Single-residue edits to a minibinder against a MarR family regulator

The target is a DNA-binding MarR family transcriptional regulator from Alphaproteobacteria, with the sequence: MNSPDPAPPLPDRRDSVGYLTNWAARLLAKAMDDRLGPLGLASGYLPVFFALAGGAEMTQRDLAKLAAIEQPTMAATLARMERDGLVTRRPSPHDGRSALVALSAQAMQRVPDVVAAVADINGRALAGLSANEAAALRNALRTVIGNLEPGADTDPA

The starting design is a 66-residue minibinder: MKEIKTKEEARKEFEKLLEENKDDLSDKRVKRARRNQEKNLKELGPQGTIRYYLAVIELVKHFGID

This is the structural model for those sequences.
Amino acid sequence: MNSPDPAPPLPDRRDSVGYLTNWAARLLAKAMDDRLGPLGLASGYLPVFFALAGGAEMTQRDLAKLAAIEQPTMAATLARMERDGLVTRRPSPHDGRSALVALSAQAMQRVPDVVAAVADINGRALAGLSANEAAALRNALRTVIGNLEPGADTDPA
Amino acid sequence: MKEIKTKEEARKEFEKLLEENKDDLSDKRVKRARRNQEKNLKELGPQGTIRYYLAVIELVKHFGID
């Protein structure tokens, strides 16, 4: 029997965009941590790997801005990565109070493993979707992010 | 995966990818970063360097414009 009334659905909480995206994000992070843990890596290291792969060097402040991560969280992440031998620091030639962060040789050797892990987890997450459906999902997520992101409006170069 | 025969071939392919995506990556930042990595790349050796550059190319493709 079809309901004729436009009464708003009272969806299961699993139908809300906010609930679904937060749940998916937690599951993706857990799956990535499980995949990276045997390699001595954590999903929280990924923004630093992405920013510094290819040989970039930058300060903690610039890393946090690039990755859209709060400064205290980036500081804690870099401290863990430095303890694990994955980043090195050297004094910035442009500002003696700051240090440039770079991937160590050990971390550079692991970049192929990071790439494989990202490909594996993203592939598992999208399994069963057609190429068009996966593209539509990514585009929808970009729209949601754009709608919610503060200060997205800005900077004429 | 197709084997790259020399370190120079890998470097050339990496430079081509950087040029194709240069709006996402500053040429000056890339040149400086590559020079600063010379010691690390020697530690990786020729095959490690090739694998590193190929992996970076995949990251750029997946997290760049494409």

The site on the target is largely nonpolar. It comprises helical residues Phe50 and Ala53, the adjoining loop from Gly54 to Ala56, and a helical surface running from Ala105 to Asn122. The starting binder meets it with its second and third helices. All structures and effects described here come from a structure prediction model rather than from measurement, and real binding may differ. Each candidate carries one edit to the parent sequence, meaning the best design up to that point.

When Asn36Lys is introduced into the starting design, predicted binding is weakened. Asn36, on the binder's second helix, only grazes target Glu57. A lysine might in principle pair with that acid, but the model cannot place the candidate with confidence, so there is no evidence of such a pair. The marginal original contact does not explain the loss.

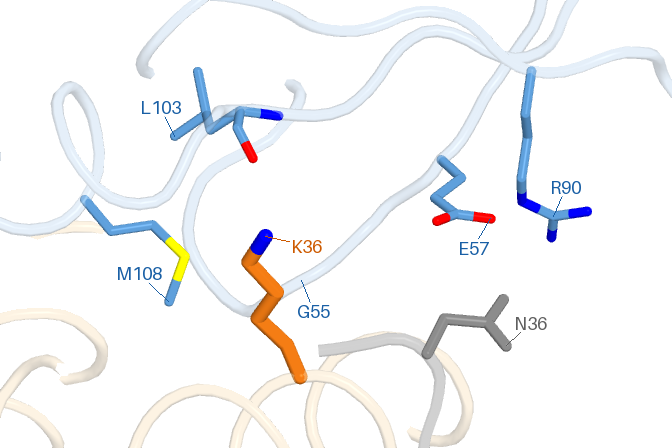
Asn36Lys in a superposition near target Gly55, Glu57 and Met108, with the old side chain gray, the new one orange and target residues blue. Dashes in these pictures mark polar contacts in a single prediction; the description keeps to bonds found in a majority of the models.

For Leu44His, the model expects binding to fall sharply. Leu44, also on the second helix, rests against target Ala105, Met108 and Gln109, whereas the histidine candidate has no reliable binding mode. A flat, polar ring is probably a poor substitute for an aliphatic side chain on this patch.

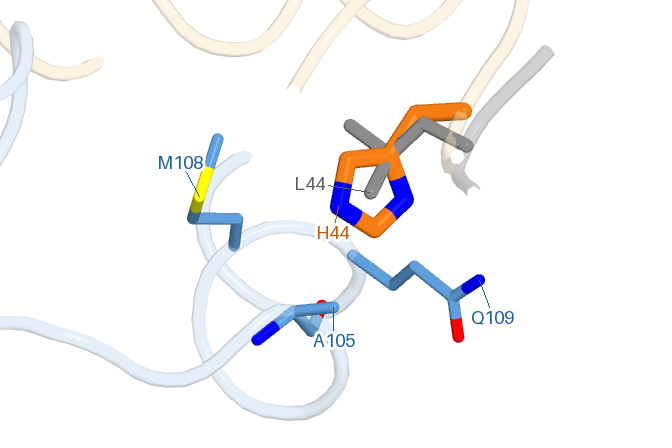
Leu44His in a superposition beside target Ala105, Met108 and Gln109.

Relative to the parent sequence, Asn36Phe strengthens the predicted association with the target. The light contact of Asn36 with target Glu57 gives way to an equally light one between Phe36 and target Gly55, and binder Arg29 gains a hydrogen bond to the backbone of target Ala53. Since the ring itself makes so little contact, the benefit may be indirect, perhaps a shift in how the helix sits that lysine does not produce. This candidate becomes the parent sequence.

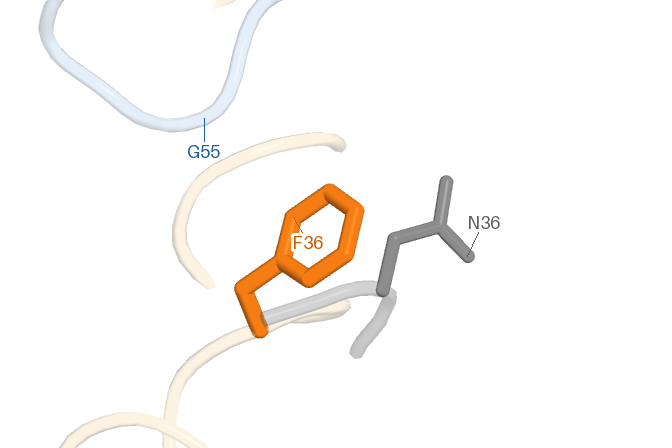
Asn36Phe in a superposition beside target Gly55.

With Phe63Val in the new parent sequence, modelled binding is weakened. Phe63, near the end of the binder's third helix, lies against target Val118. The valine candidate is not placed reliably, but its much shorter side chain would plausibly fail to reach that nonpolar partner.

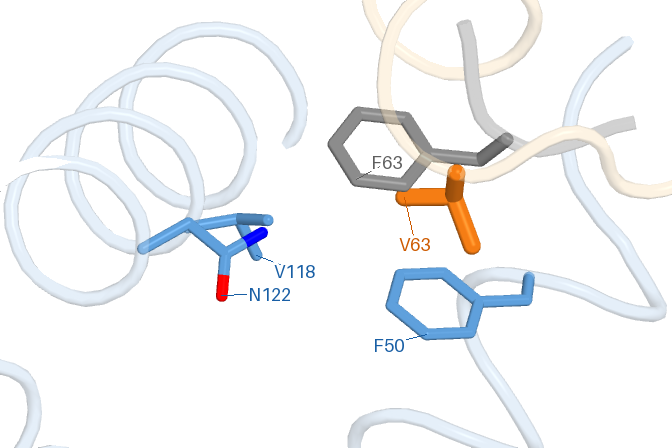
Phe63Val with target Phe50, Val118 and Asn122.

For Val56Ile, binding is expected to fall. Val56, on the third helix, sits against target Ala53 and Gly54, where the binder comes close to the target's main chain. The pose with isoleucine is uncertain. The edit preserves both hydrophobicity and branching, which suggests that even one extra carbon is difficult to accommodate.

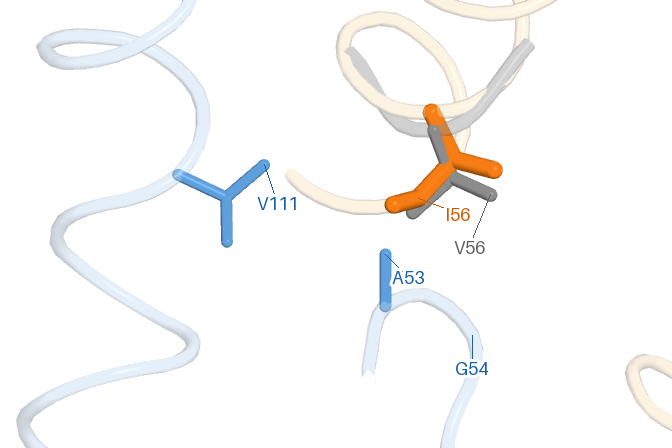
Val56Ile with target Ala53, Gly54 and Val111.

Ile65Met lowers the predicted affinity relative to the parent sequence. Ile65 lies in the binder's C-terminal loop and contacts the ring of target Phe50, while no dependable contacts can be assigned to the methionine. Both residues are nonpolar, so the compact, branched shape of isoleucine may suit this ring better than a flexible chain does.

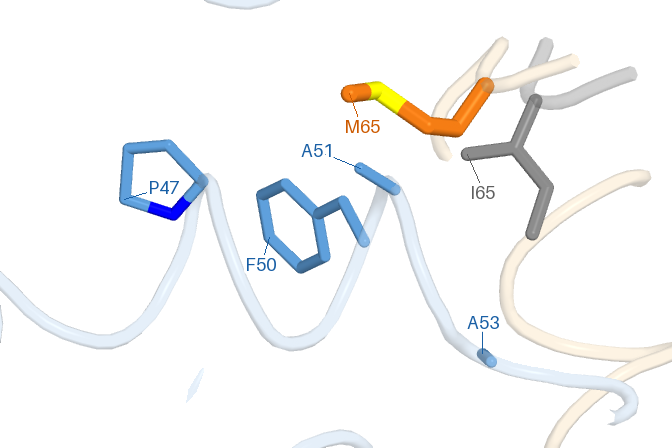
Ile65Met with target Pro47, Phe50, Ala51 and Ala53.

When Tyr52Arg is introduced, predicted binding is greatly weakened. Tyr52, on the third helix, hydrogen bonds to the backbone of target Gly54 and Gly55 and packs against target Gly54, Met108 and Val111. The arginine candidate lacks a trustworthy pose. Arginine can donate hydrogen bonds, but it would replace a rigid ring with a flexible, charged group beside nonpolar residues, which is probably costly.

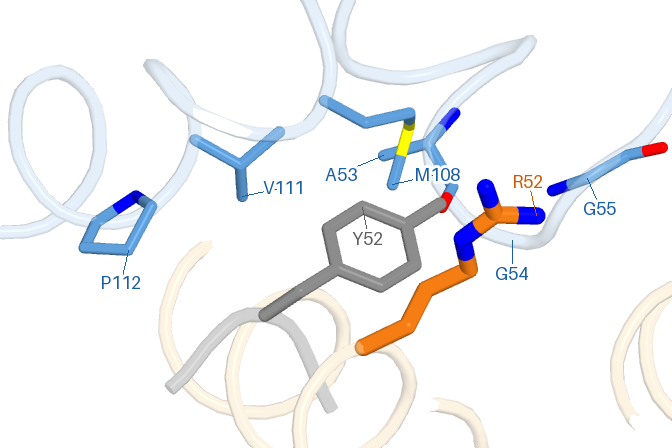
Tyr52Arg with target Gly54, Gly55, Met108 and Val111.

For Leu44Thr, the model expects a large drop in binding. In the current parent sequence, Leu44 contacts target Met108 and Gln109, and with threonine the position of the binder becomes uncertain. Threonine is shorter and carries a hydroxyl, so it likely covers less of the methionine while bringing polarity to a nonpolar contact.

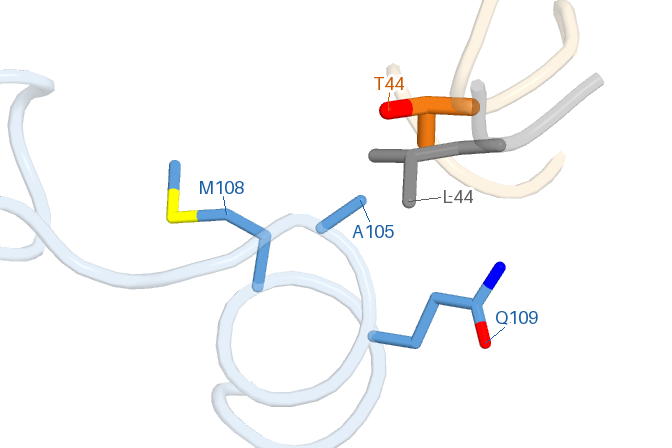
Leu44Thr with target Ala105, Met108 and Gln109.

Relative to the parent sequence, Tyr52Ser greatly weakens the computed association, and no well-defined complex is obtained. Serine retains a hydroxyl but lacks the ring that holds it out toward the target's glycine loop and fills the space by target Met108 and Val111. Both the hydrogen bonding and the packing of tyrosine are presumably lost.

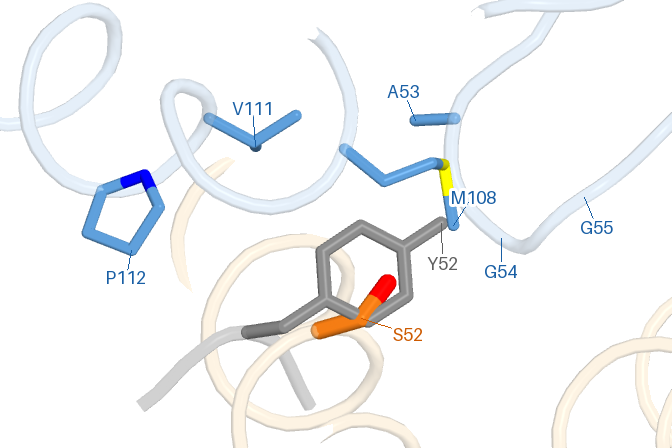
Tyr52Ser with target Gly54, Gly55, Met108 and Val111.

With Tyr52Trp, predicted binding is much weaker, and the pose is unresolved. Tryptophan offers ample aromatic surface for target Met108 and Val111, but it is bulkier and its hydrogen bond donor points in a different direction. Taken with arginine and serine, this suggests that the position needs the specific geometry of tyrosine, a single ring with a hydroxyl at its tip.

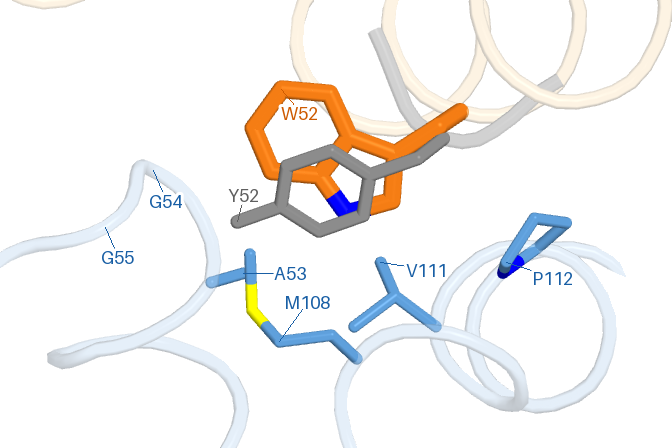
Tyr52Trp with target Gly54, Gly55, Met108 and Val111.

For Val56Trp, the model expects binding to fall. The close fit of valine against target Ala53 and Gly54 is not replaced by any arrangement the model can settle on. As with isoleucine, a likely cause is too much bulk next to the target backbone.

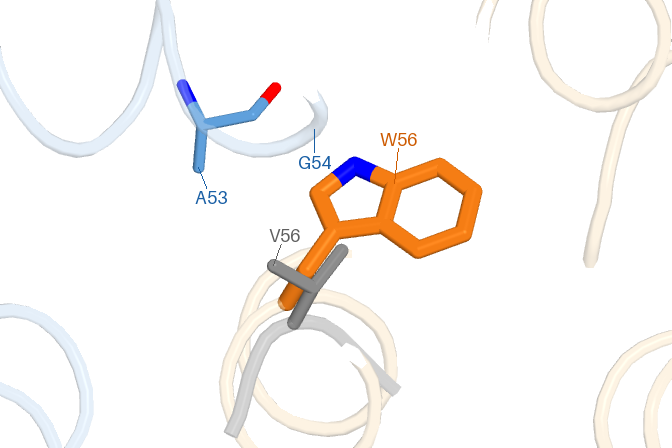
Val56Trp with target Ala53 and Gly54.

Arg51Phe substantially weakens the predicted association. Arg51, on the third helix, lies along target Pro112 and forms a salt bridge with target Asp113. The phenylalanine candidate cannot be positioned with confidence. Its ring could conceivably stack on the proline, but it cannot pair with the aspartate, so loss of the complementary charge is a reasonable explanation.

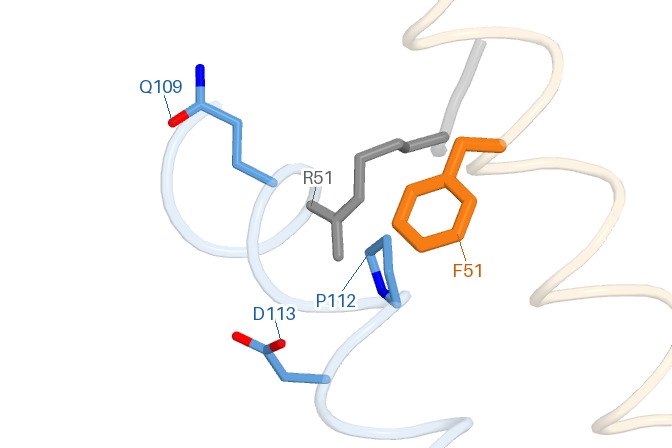
Arg51Phe with target Gln109, Pro112 and Asp113.

When Leu59Asn is introduced into the parent sequence, modelled binding is strongly reduced. Leu59 extends from the third helix to contact target Phe50 and Val115, linking the two sides of the site. Asparagine, which yields no reliable pose, has a similar outline but ends in a polar amide. Those two hydrophobic side chains offer it no hydrogen bond partner, which probably accounts for the effect.

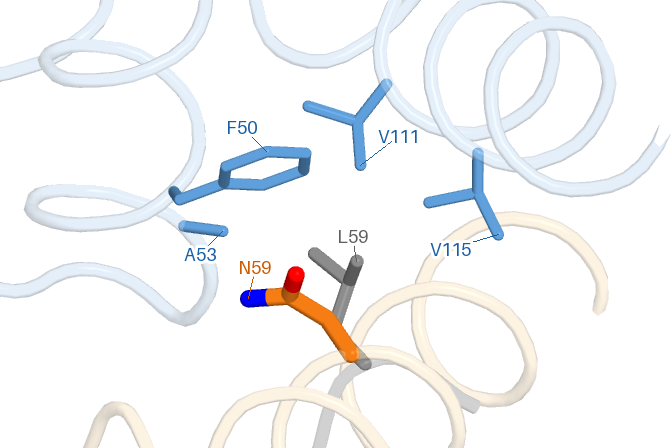
Leu59Asn with target Phe50, Ala53, Val111 and Val115.

For Leu44Ile, binding is expected to decline, though less severely than with histidine or threonine. The contacts of leucine with target Met108 and Gln109 have no dependable counterpart in this candidate. Isoleucine matches leucine in size and hydrophobicity but branches closer to the backbone, so shape and helix preference may matter here alongside polarity.

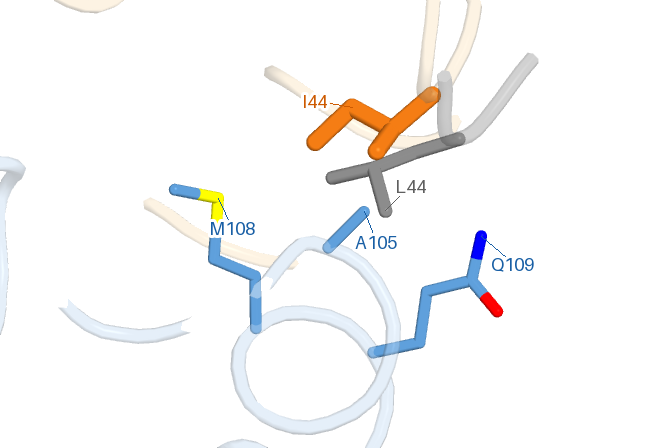
Leu44Ile with target Ala105, Met108 and Gln109.

Relative to the parent sequence, Leu59Gln markedly weakens the predicted association and leaves the binding mode in doubt. Glutamine is longer than asparagine but would still present an amide to target Phe50 and Val115. The similar results for the two amides point to a need for nonpolar surface that extra length does not satisfy.

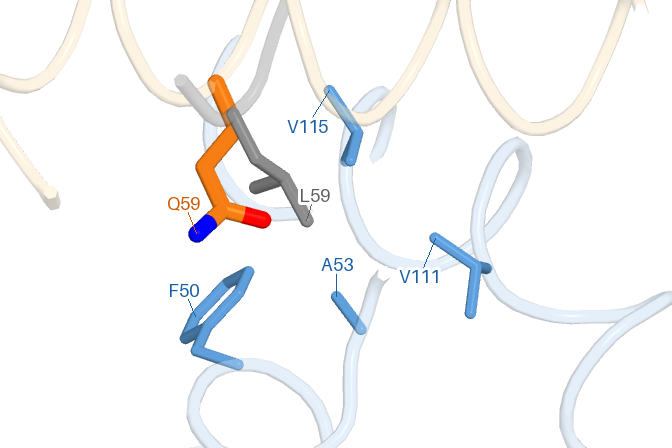
Leu59Gln with target Phe50, Ala53, Val111 and Val115.

With Phe63Glu, predicted binding is weakened. The edit exchanges the ring that contacts target Val118 for a carboxylate, and the resulting pose is uncertain. Since valine, which is small, and glutamate, which is charged, both fall short, the position appears to favor a large hydrophobic side chain.

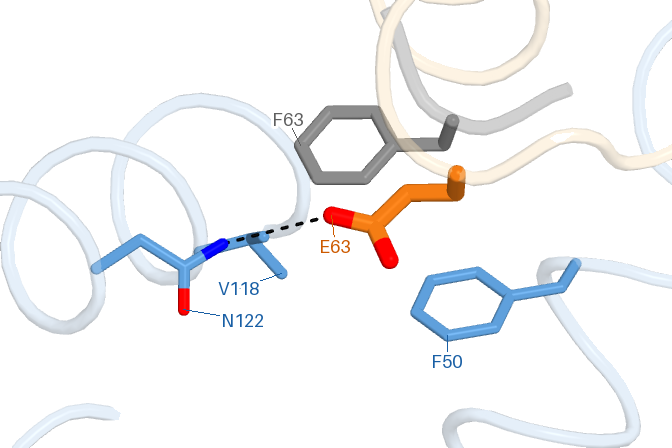
Phe63Glu with target Phe50, Val118 and Asn122.

For Arg32Tyr, the model expects binding to fall steeply. Arg32, on the second helix, lies across target Gly55 and Ala56, and no secure placement is found with tyrosine. A long, flexible side chain may follow this loop in a way that a rigid ring cannot, although the edit also removes a charge and the two effects are not separated.

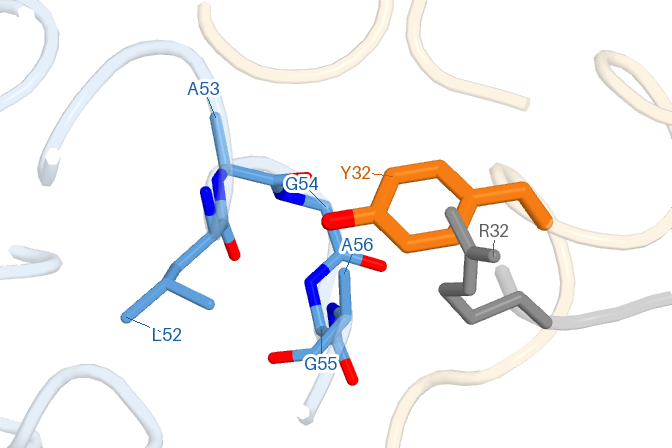
Arg32Tyr in a superposition beside the target segment from Leu52 to Ala56.

Leu44Phe greatly weakens the computed association relative to the parent sequence. Phenylalanine keeps the position nonpolar, yet the model recovers no reliable complex, possibly because the ring is too broad for the space at target Met108 and Gln109. Histidine, threonine, isoleucine and phenylalanine all fare worse than leucine, consistent with a contact that selects for shape as well as hydrophobicity.

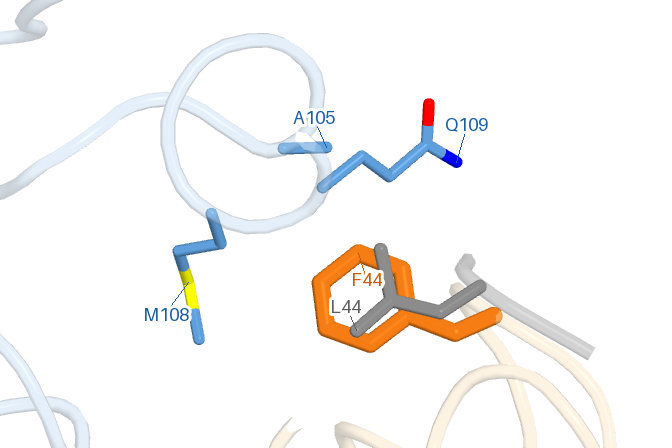
Leu44Phe with target Ala105, Met108 and Gln109.

When Arg29Leu is introduced, predicted binding is greatly improved. Arg29, on the second helix, hydrogen bonds to the backbone of target Ala53, whereas Leu29 makes no persistent contact with the target. Binder Tyr52 now packs against Ala53 and hydrogen bonds to its backbone, giving up both kinds of contact with target Gly54, and binder Val56 loses its contact with Ala53. One interpretation is that removing the arginine frees Ala53 for the tyrosine, allowing a better fit at the center of the interface. The edit is kept.

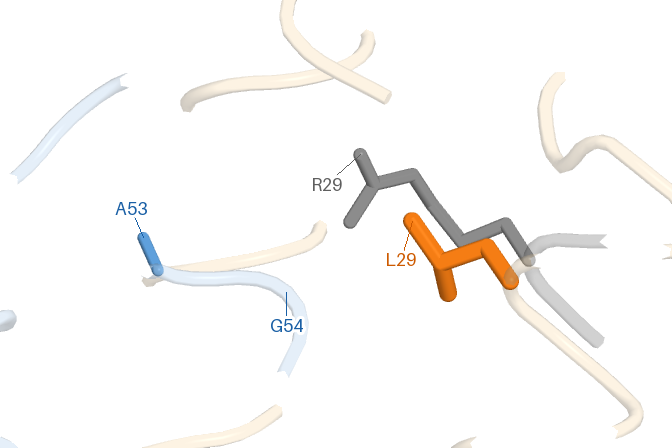
Arg29Leu with target Ala53 and Gly54.

The best design overall is Arg29Leu/Asn36Phe. It is predicted to bind far better than the starting design, and its interface is modelled with confidence. Its sequence is: MKEIKTKEEARKEFEKLLEENKDDLSDKLVKRARRFQEKNLKELGPQGTIRYYLAVIELVKHFGID

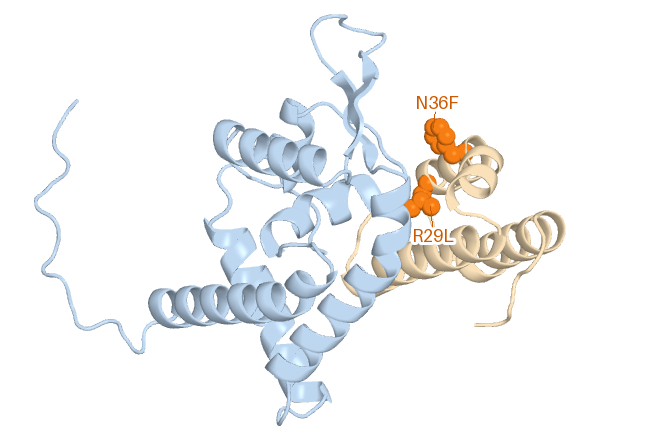
The whole final complex, with the target pale blue, the binder pale orange and the side chains of Leu29 and Phe36 as orange spheres.

For this target, the predictions favor a closely fitted nonpolar interface anchored by hydrogen bonds to the target backbone. At its center, binder position 52 favors tyrosine, which in the best design bonds to the backbone of target Ala53 and Gly55 and packs against target Ala53, Met108 and Val111. Around it, the favored binder residues are leucine at 44 against target Ala105, Met108 and Gln109, leucine at 59 against target Phe50 and Val115, and a small valine at 56 against target Gly54. Binder Phe63 and Ile65 extend the nonpolar contact to target Val118 and Phe50, respectively. Binder Glu43 and Ala55 also touch the target, but neither is varied here.

At the edges, the predictions favor keeping binder Arg32, which lies along the target's glycine loop and bonds to the Gly54 backbone, and binder Arg51, beside target Pro112 and Asp113. They also favor leucine at binder position 29 and phenylalanine at 36, both of which appear to act indirectly. The changes to avoid are polar side chains at binder positions 44, 59 and 63, added bulk at 56, aromatic replacements for Arg32 and Arg51, and an arginine at 29 that may compete with Tyr52. Even conservative nonpolar substitutions at 44, 56 and 65 are predicted to weaken binding, so shape appears to matter as well as chemical class.